Designing a nanobody against a thioesterase domain-containing protein

A tyrosine on a helix near the target's N terminus stands out at this site, surrounded by binder side chains from both the framework and the CDR loops. The target is a thioesterase domain-containing protein, or possibly one domain of it, and the binder is a nanobody. Every structure and verdict on binding comes from computation, not measurement.

Target sequence: MDDYKEKILKVCNESSKNTLMQTLEIDYVDIGEDFLVGRMPVSPKVHQPDGVLHGGATVALAESVGSMASYIFMDAEKLFVRGIEISANHVKSVKEGYVYARASFLHKGRTTQLWEIKITDEEKNLISICKLTTVALPRK

Starting nanobody: EVQLVESGGGLVQPGRSLTLSCAASGFTVSTWVLGWYRQAPGKQRELVAAIFKALKLYADSVKGRFTISRDNAKNSIYLQMNSLRPEDTALYYCAAYTYELDREYWGQGTQVTVSS

Structure prediction before any mutation:
Amino acid sequence: MDDYKEKILKVCNESSKNTLMQTLEIDYVDIGEDFLVGRMPVSPKVHQPDGVLHGGATVALAESVGSMASYIFMDAEKLFVRGIEISANHVKSVKEGYVYARASFLHKGRTTQLWEIKITDEEKNLISICKLTTVALPRK
Amino acid sequence: EVQLVESGGGLVQPGRSLTLSCAASGFTVSTWVLGWYRQAPGKQRELVAAIFKALKLYADSVKGRFTISRDNAKNSIYLQMNSLRPEDTALYYCAAYTYELDREYWGQGTQVTVSS
């Protein structure tokens, strides 16, 4: 394996400085031809009152990874890409460790894209399933 | 068959600019990781710049001076080298990587010499 993957991920992670991604400690850990993976630690700062990962924090992770994927895979030099809707179904609680978000296309239209973002724990159990809709418009 | 052909090298004075081109065949530049490496005499080959989809990355020594770009219609990538320094003197290689095959492909190289 060439060091390209590690360098690409470094660029992605440098973009997180002074953003919500830094606040939540989201880092990008894997990338392939058409997918991006990020992770977030689960600690009290992202718990809801019952002491488990807040569903909203999970969605923040999902939107962050999906938006970065849309920037990367929709050729953002020529296109302005914006998320317009995100949905989530939370199916398992997590108290600690890391959660991983894997974003990939469900539909790659010229104008509209639908992203699947699977959220898993360290053992690859499904925590949440998210969908992000993005629109891509030409930049001026 | 995958081929990468570099061009645009030459002898230039310090502070001047030069543009390298890499024409690709046998694959589509928009779907692979492409980049420029350089090797000076007696030194190890180092990554100069790479492009993957919308992402661009640069070696610290060239940030702000070099720009990588891609032209999908010509199936080519370019390296714009501004404010050239003697230490940029090297053989510059175009390289391509595909996640699907986990394989690297290399061009023959084009010489850049920065000298008074």

Numbering runs sequentially along each chain, without an antibody scheme. The tyrosine is target Y4, initially touched by binder V33, Y37, A50 and Y97. CDR2 reaches across target I8, I72 and F73, while CDR3 lies by target K5 and G32. Each trial edits the template, the best nanobody so far, and is compared with it.

Trial 1. What happens when Y99K puts a lysine in CDR3? Result: Predicted binding is greatly reduced. Binder Y99 rests against target K5 and G32, but the variant cannot be placed reliably, so its contacts are unknown. Losing the ring and bringing a positive charge near target K5 may both contribute.

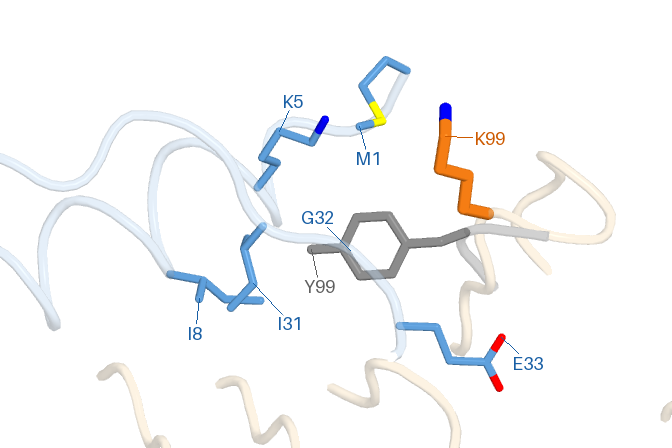
Y99K laid onto the earlier design's pose near target K5 and G32, with the old side chain gray, the new one orange and target residues blue. Here and below, any dashes link polar atoms that lie close in one sampled model; the discussion ignores those that don't recur across predictions.

Trial 2. How does K53Q/E104S, spanning CDR2 and CDR3, fare? Result: The pair is expected to help, and the variant becomes the template. Binder Q53 touches target I72 and F73, as the lysine does. Binder E104 only grazes target D2, and S104 has no lasting contact; binder L55 also loses target C12. Removing charge beside a hydrophobic patch or an acidic residue could be favorable, but neither edit can be credited alone.

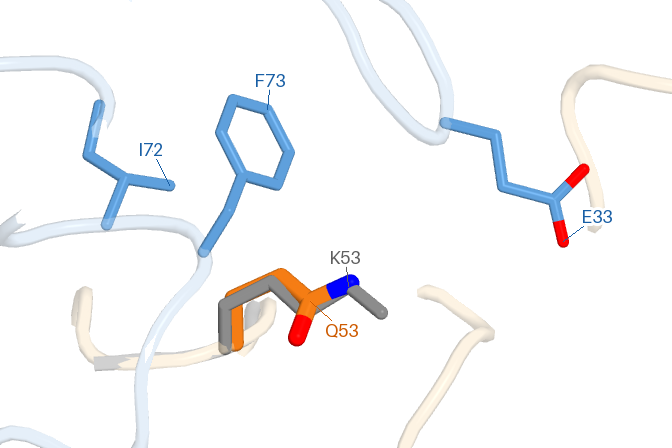
K53Q beside target E33, I72 and F73.

Trial 3. What does T98S do in CDR3? Result: Predicted binding is essentially unchanged, and the template keeps T98. Neither side chain holds a contact with the target, which may be why the methyl group matters little. Nearby, binder Y99 gains target I8 and binder Y97 loses target M1.

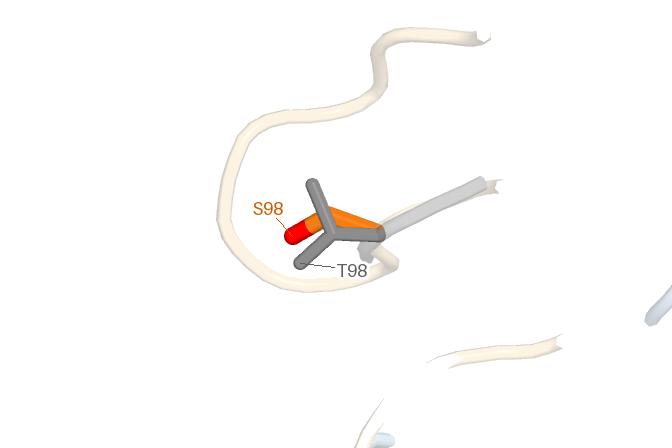
T98S, with no target residue near enough to draw.

Trial 4. How does CDR2 respond to L55F? Result: The edit is predicted to destabilize the complex severely. Binder L55 lies against target Y71 and I72, whereas the phenylalanine variant has no dependable modelled position. The rigid ring may be too bulky for this spot between helices.

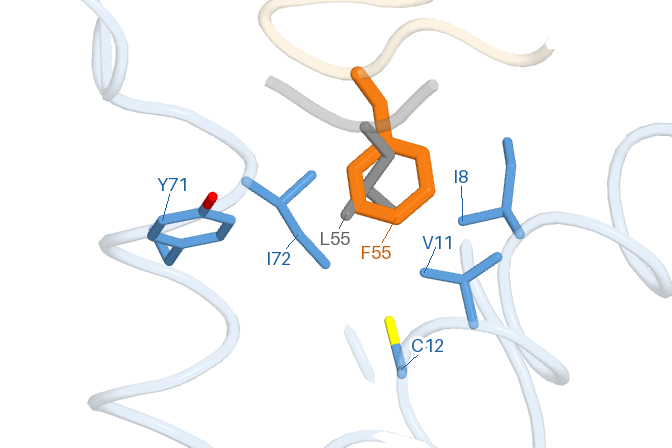
L55F among target I8, V11, C12, Y71 and I72.

Trial 5. What follows from D102F in CDR3? Result: It is expected to hurt. Binder D102 sits against target M1, while F102 merely brushes target D2. The larger hydrophobic side chain apparently gives up a contact without finding a surface to bury itself against.

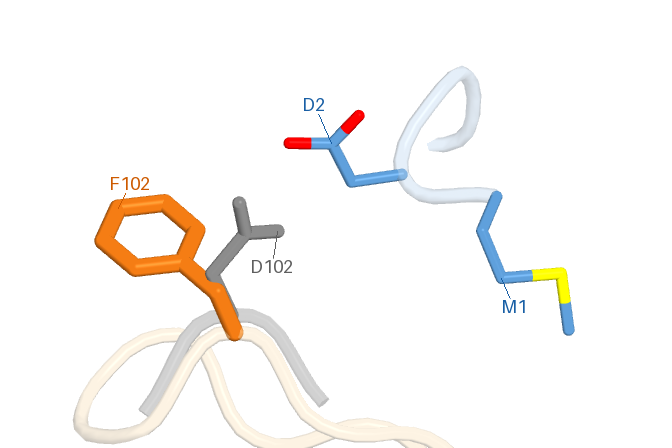
D102F near target M1 and D2.

Trial 6. What is the effect of Y99F, which removes a hydroxyl from CDR3? Result: Predicted binding is improved, and F99 enters the template. The ring keeps target K5 and G32 and adds I8 and I31. A wholly nonpolar ring probably suits the edge of this hydrophobic patch better.

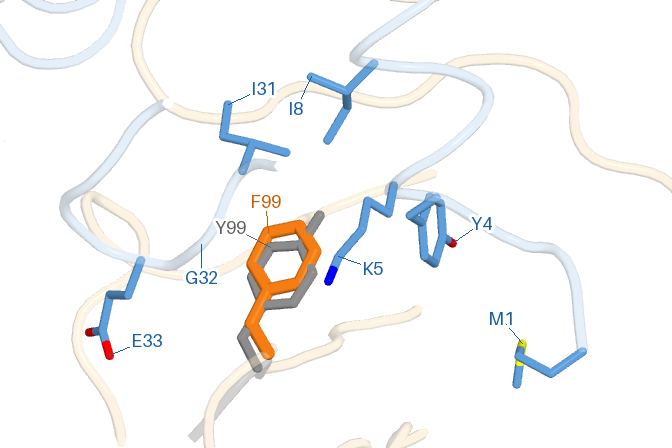
Y99F with target K5, I8, I31 and G32.

Trial 7. How does A50Y, at the start of CDR2, turn out? Result: It is predicted to be deleterious. Binder A50 touches target Y4, but Y50 meets target K7 instead. Binder L47 also loses target Y4, and binder L57 loses target I8, suggesting that the large ring disturbs the surrounding fit.

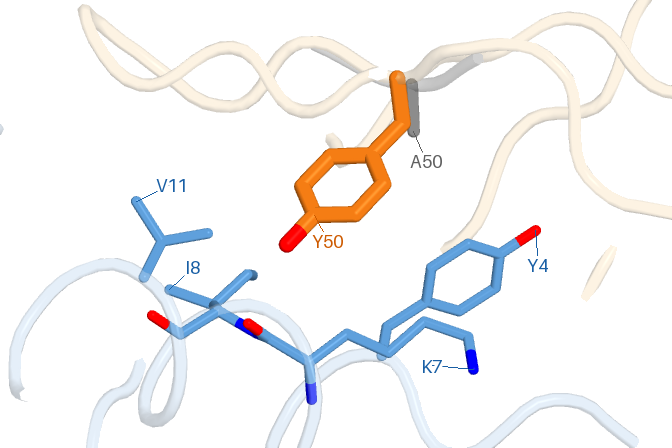
A50Y beside target Y4, K7, I8 and V11.

Trial 8. What comes of L55I, an exchange of isomers in CDR2? Result: The edit is predicted to stabilize the complex and joins the template. Leucine contacts target Y71 and I72, whereas isoleucine contacts target I8, V11 and I72, with binder L57 giving up target V11. Branching closer to the backbone seems to let this side chain bridge the two helices.

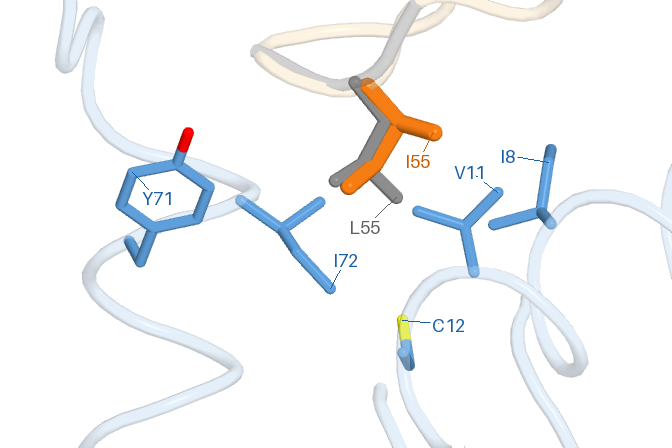
L55I among target I8, V11, Y71 and I72.

Trial 9. How does F99L fare in CDR3? Result: Predicted binding is reduced. In the current template, binder F99 lies over target K5, G32 and E33, and leucine keeps only K5 and G32. New contacts from binder Y37 to target M1 and binder E100 to target E33 do not compensate. A flat ring may cover the surface at the glycine better than a branched chain.

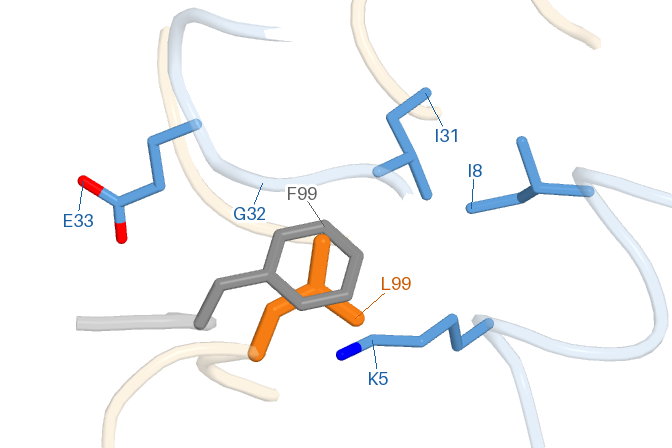
F99L near target K5, G32 and E33.

Trial 10. What does T98S do now that the template carries I55 and F99? Result: It is predicted to be neutral and is not kept. As before, neither threonine nor serine at this CDR3 position engages the target steadily.

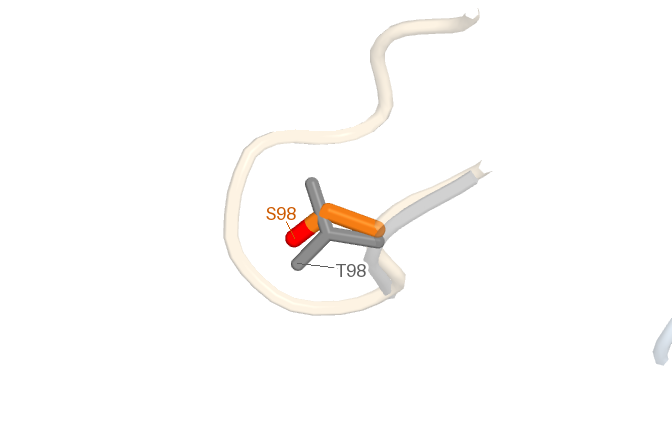
T98S, with no target residue within drawing range.

Trial 11. What happens when A54D adds an acid to CDR2? Result: It is expected to hurt badly. Binder A54 nestles against target Y71 and I72 and forms a backbone-to-backbone hydrogen bond with the latter. Aspartate instead meets target D75 and A76, hydrogen bonding to the A76 backbone. The lost anchor and repulsion from target D75 are likely causes.

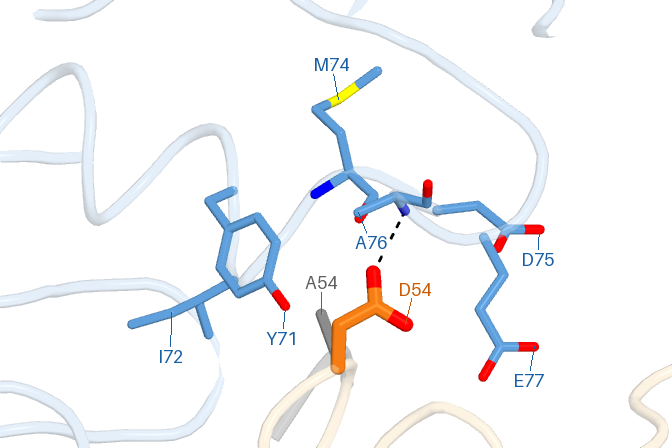
A54D with target Y71, I72, D75 and A76.

Trial 12. What does Y97F/F99L do to CDR3's fit? Result: Together the edits are predicted to destabilize the complex. Binder F97 retains target Y4 and adds M1, while binder L99 keeps target G32 but loses K5 and E33. Elsewhere, binder L57 gains target V11, binder L101 gains target Y4, and binder E100 no longer sits close to the like charge of target E33. Since F99L is unfavorable alone, it may explain the result, leaving Y97F unresolved.

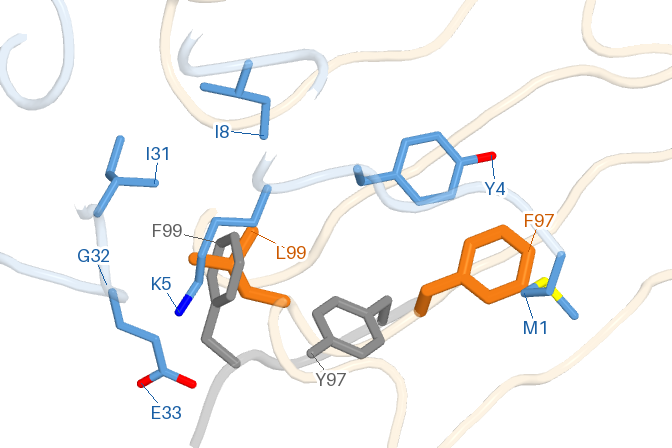
Y97F/F99L near target M1, Y4, K5, G32 and E33.

Trial 13. How does the CDR2 pair Q53M/I55L compare? Result: Predicted binding is reduced. Methionine touches target I72 and F73 just as glutamine does, while leucine trades target I8 and V11 for Y71. Binder F52, L57 and F99 gain target I72, V11 and I31 respectively, and binder L47 loses target Y4. Reversing trial 8 plausibly accounts for the decline, but Q53M is not isolated.

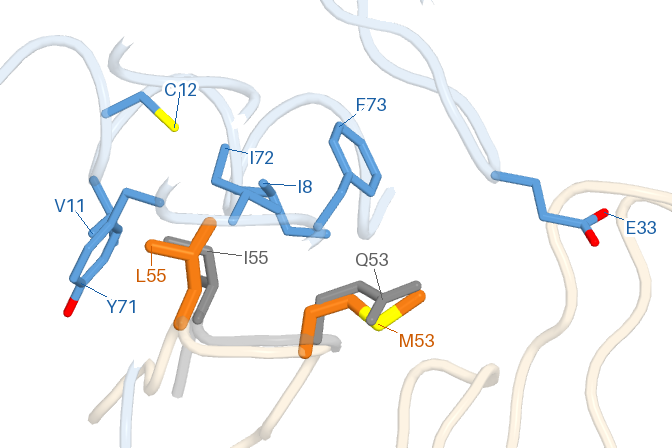
Q53M/I55L among target I8, V11, Y71, I72 and F73.

Trial 14. What is the outcome of F52N in CDR2? Result: The edit is predicted to be strongly deleterious. Binder F52 sits against target I8, I31 and F73, and with asparagine no trustworthy arrangement of the complex emerges. A small polar amide is probably a poor substitute in this hydrophobic cluster.

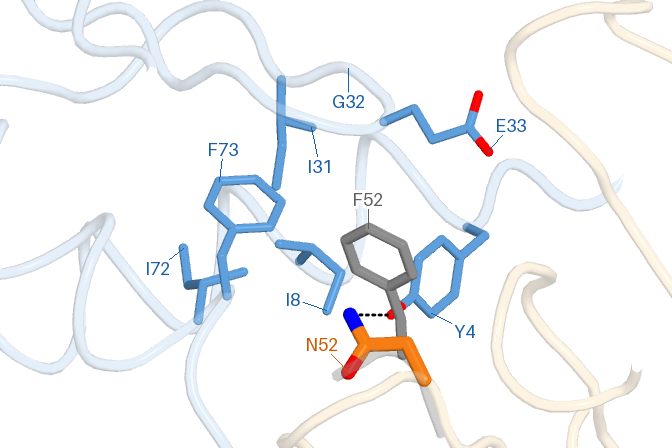
F52N beside target I8, I31 and F73.

Trial 15. What does I55L/F99L do across CDR2 and CDR3? Result: Predicted binding is sharply reduced. Binder L55 exchanges target I8 and V11 for Y71, and binder L99 loses target E33. Binder L57 picks up target V11, while binder L47 loses target Y4. Trials 8 and 9 each rank leucine lower at one of these positions, and the penalties appear to accumulate.

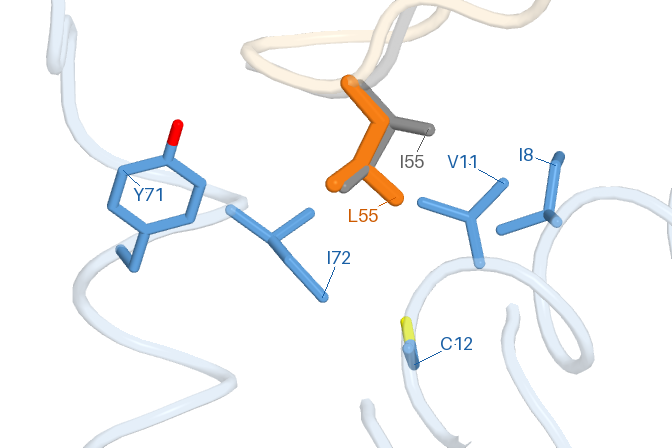
I55L with target I8, V11, Y71 and I72.

Trial 16. How does F52I fare in CDR2? Result: It is predicted to destabilize the complex greatly. Isoleucine keeps target I8 but misses I31 and F73. Binder A54 loses both its packing and its backbone hydrogen bond with target I72, and binder I55 loses target I8. A new salt bridge from binder R70 to target D75 and a contact from binder F99 to target I31 do not offset this. Taken with F52N, this suggests that the ring's size and shape matter as well as its hydrophobicity.

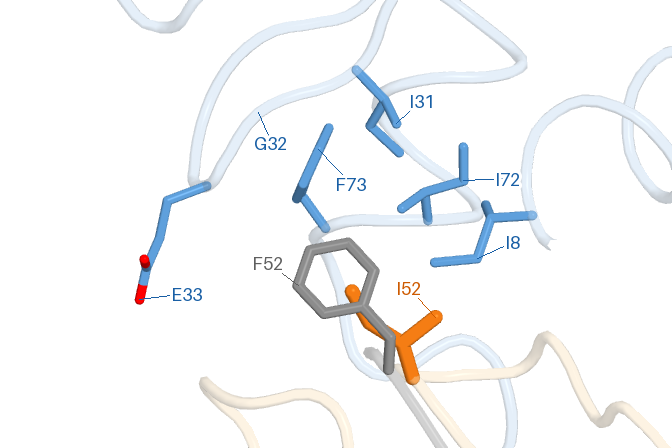
F52I near target I8, I31, I72 and F73.

Trial 17. What happens when F99G removes a CDR3 side chain? Result: The edit is expected to hurt. Glycine holds none of the ring's contacts with target K5, G32 and E33, and it may also loosen the loop. Binder Y37 loses its packing against target Y4, although binder Y97 gains target M1.

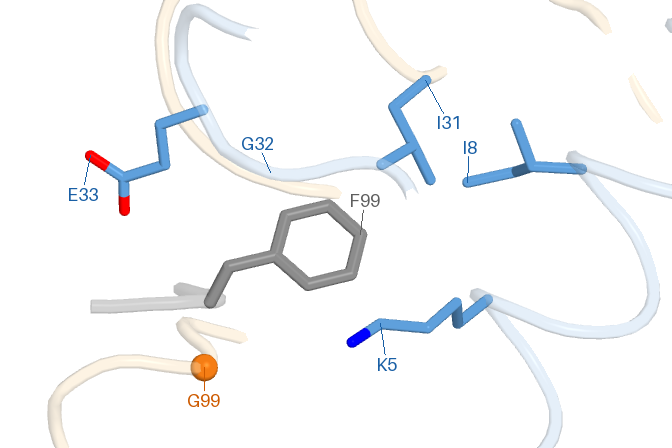
F99G beside target K5, G32 and E33.

Trial 18. What does T31S do in CDR1? Result: Predicted binding is about the same, so the template keeps T31. Both threonine and serine only skim target E33, consistent with a position at the rim of the interface.

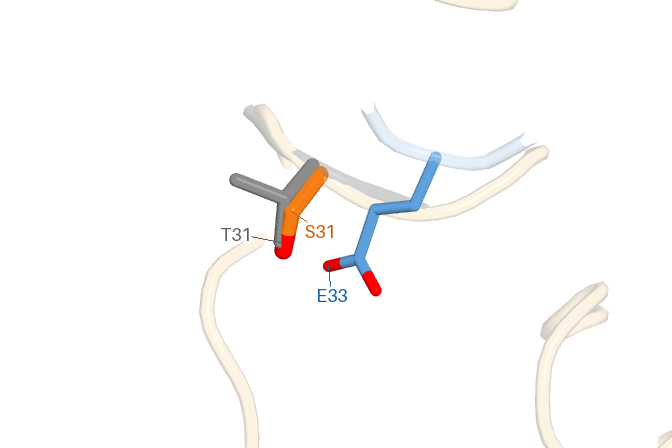
T31S near target E33.

The best design overall is the template from trial 8, carrying K53Q/L55I/Y99F/E104S. Its predicted binding is greatly improved over the start, and its interface is modelled with confidence.

Final nanobody: EVQLVESGGGLVQPGRSLTLSCAASGFTVSTWVLGWYRQAPGKQRELVAAIFQAIKLYADSVKGRFTISRDNAKNSIYLQMNSLRPEDTALYYCAAYTFELDRSYWGQGTQVTVSS

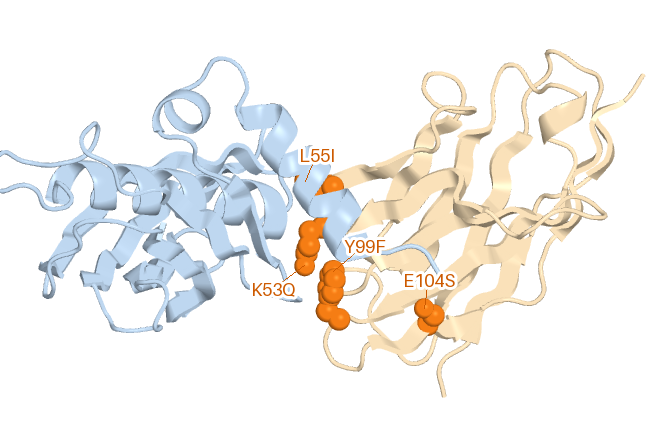
The whole final complex, with the target pale blue, the binder pale orange and side chains that differ from the start as orange spheres.

Against this target, the predictions favor closely fitted hydrophobic side chains. In CDR2, they favor F52 against target I8, I31 and F73, a small A54 whose backbone bonds to target I72, and I55 spanning target I8, V11 and I72. In CDR3, phenylalanine is the best residue tried at position 99, over target K5, G32 and E33. The uncharged binder residues Q53 and S104 are favored as a pair.

Around target Y4, the model retains binder V33, Y37, L47, A50 and Y97, and farther away binder K56 forms a salt bridge with target E77. Of these positions, only 50 is tested alone, with alanine preferred to tyrosine. Binder positions 31 and 98 accept threonine or serine about equally.

The predictions argue against replacing the binder's rings at 52 or 99 with nonaromatic residues, adding rings at 50, 55 or 102, and placing a charge near its like, as with aspartate at 54 or lysine at 99.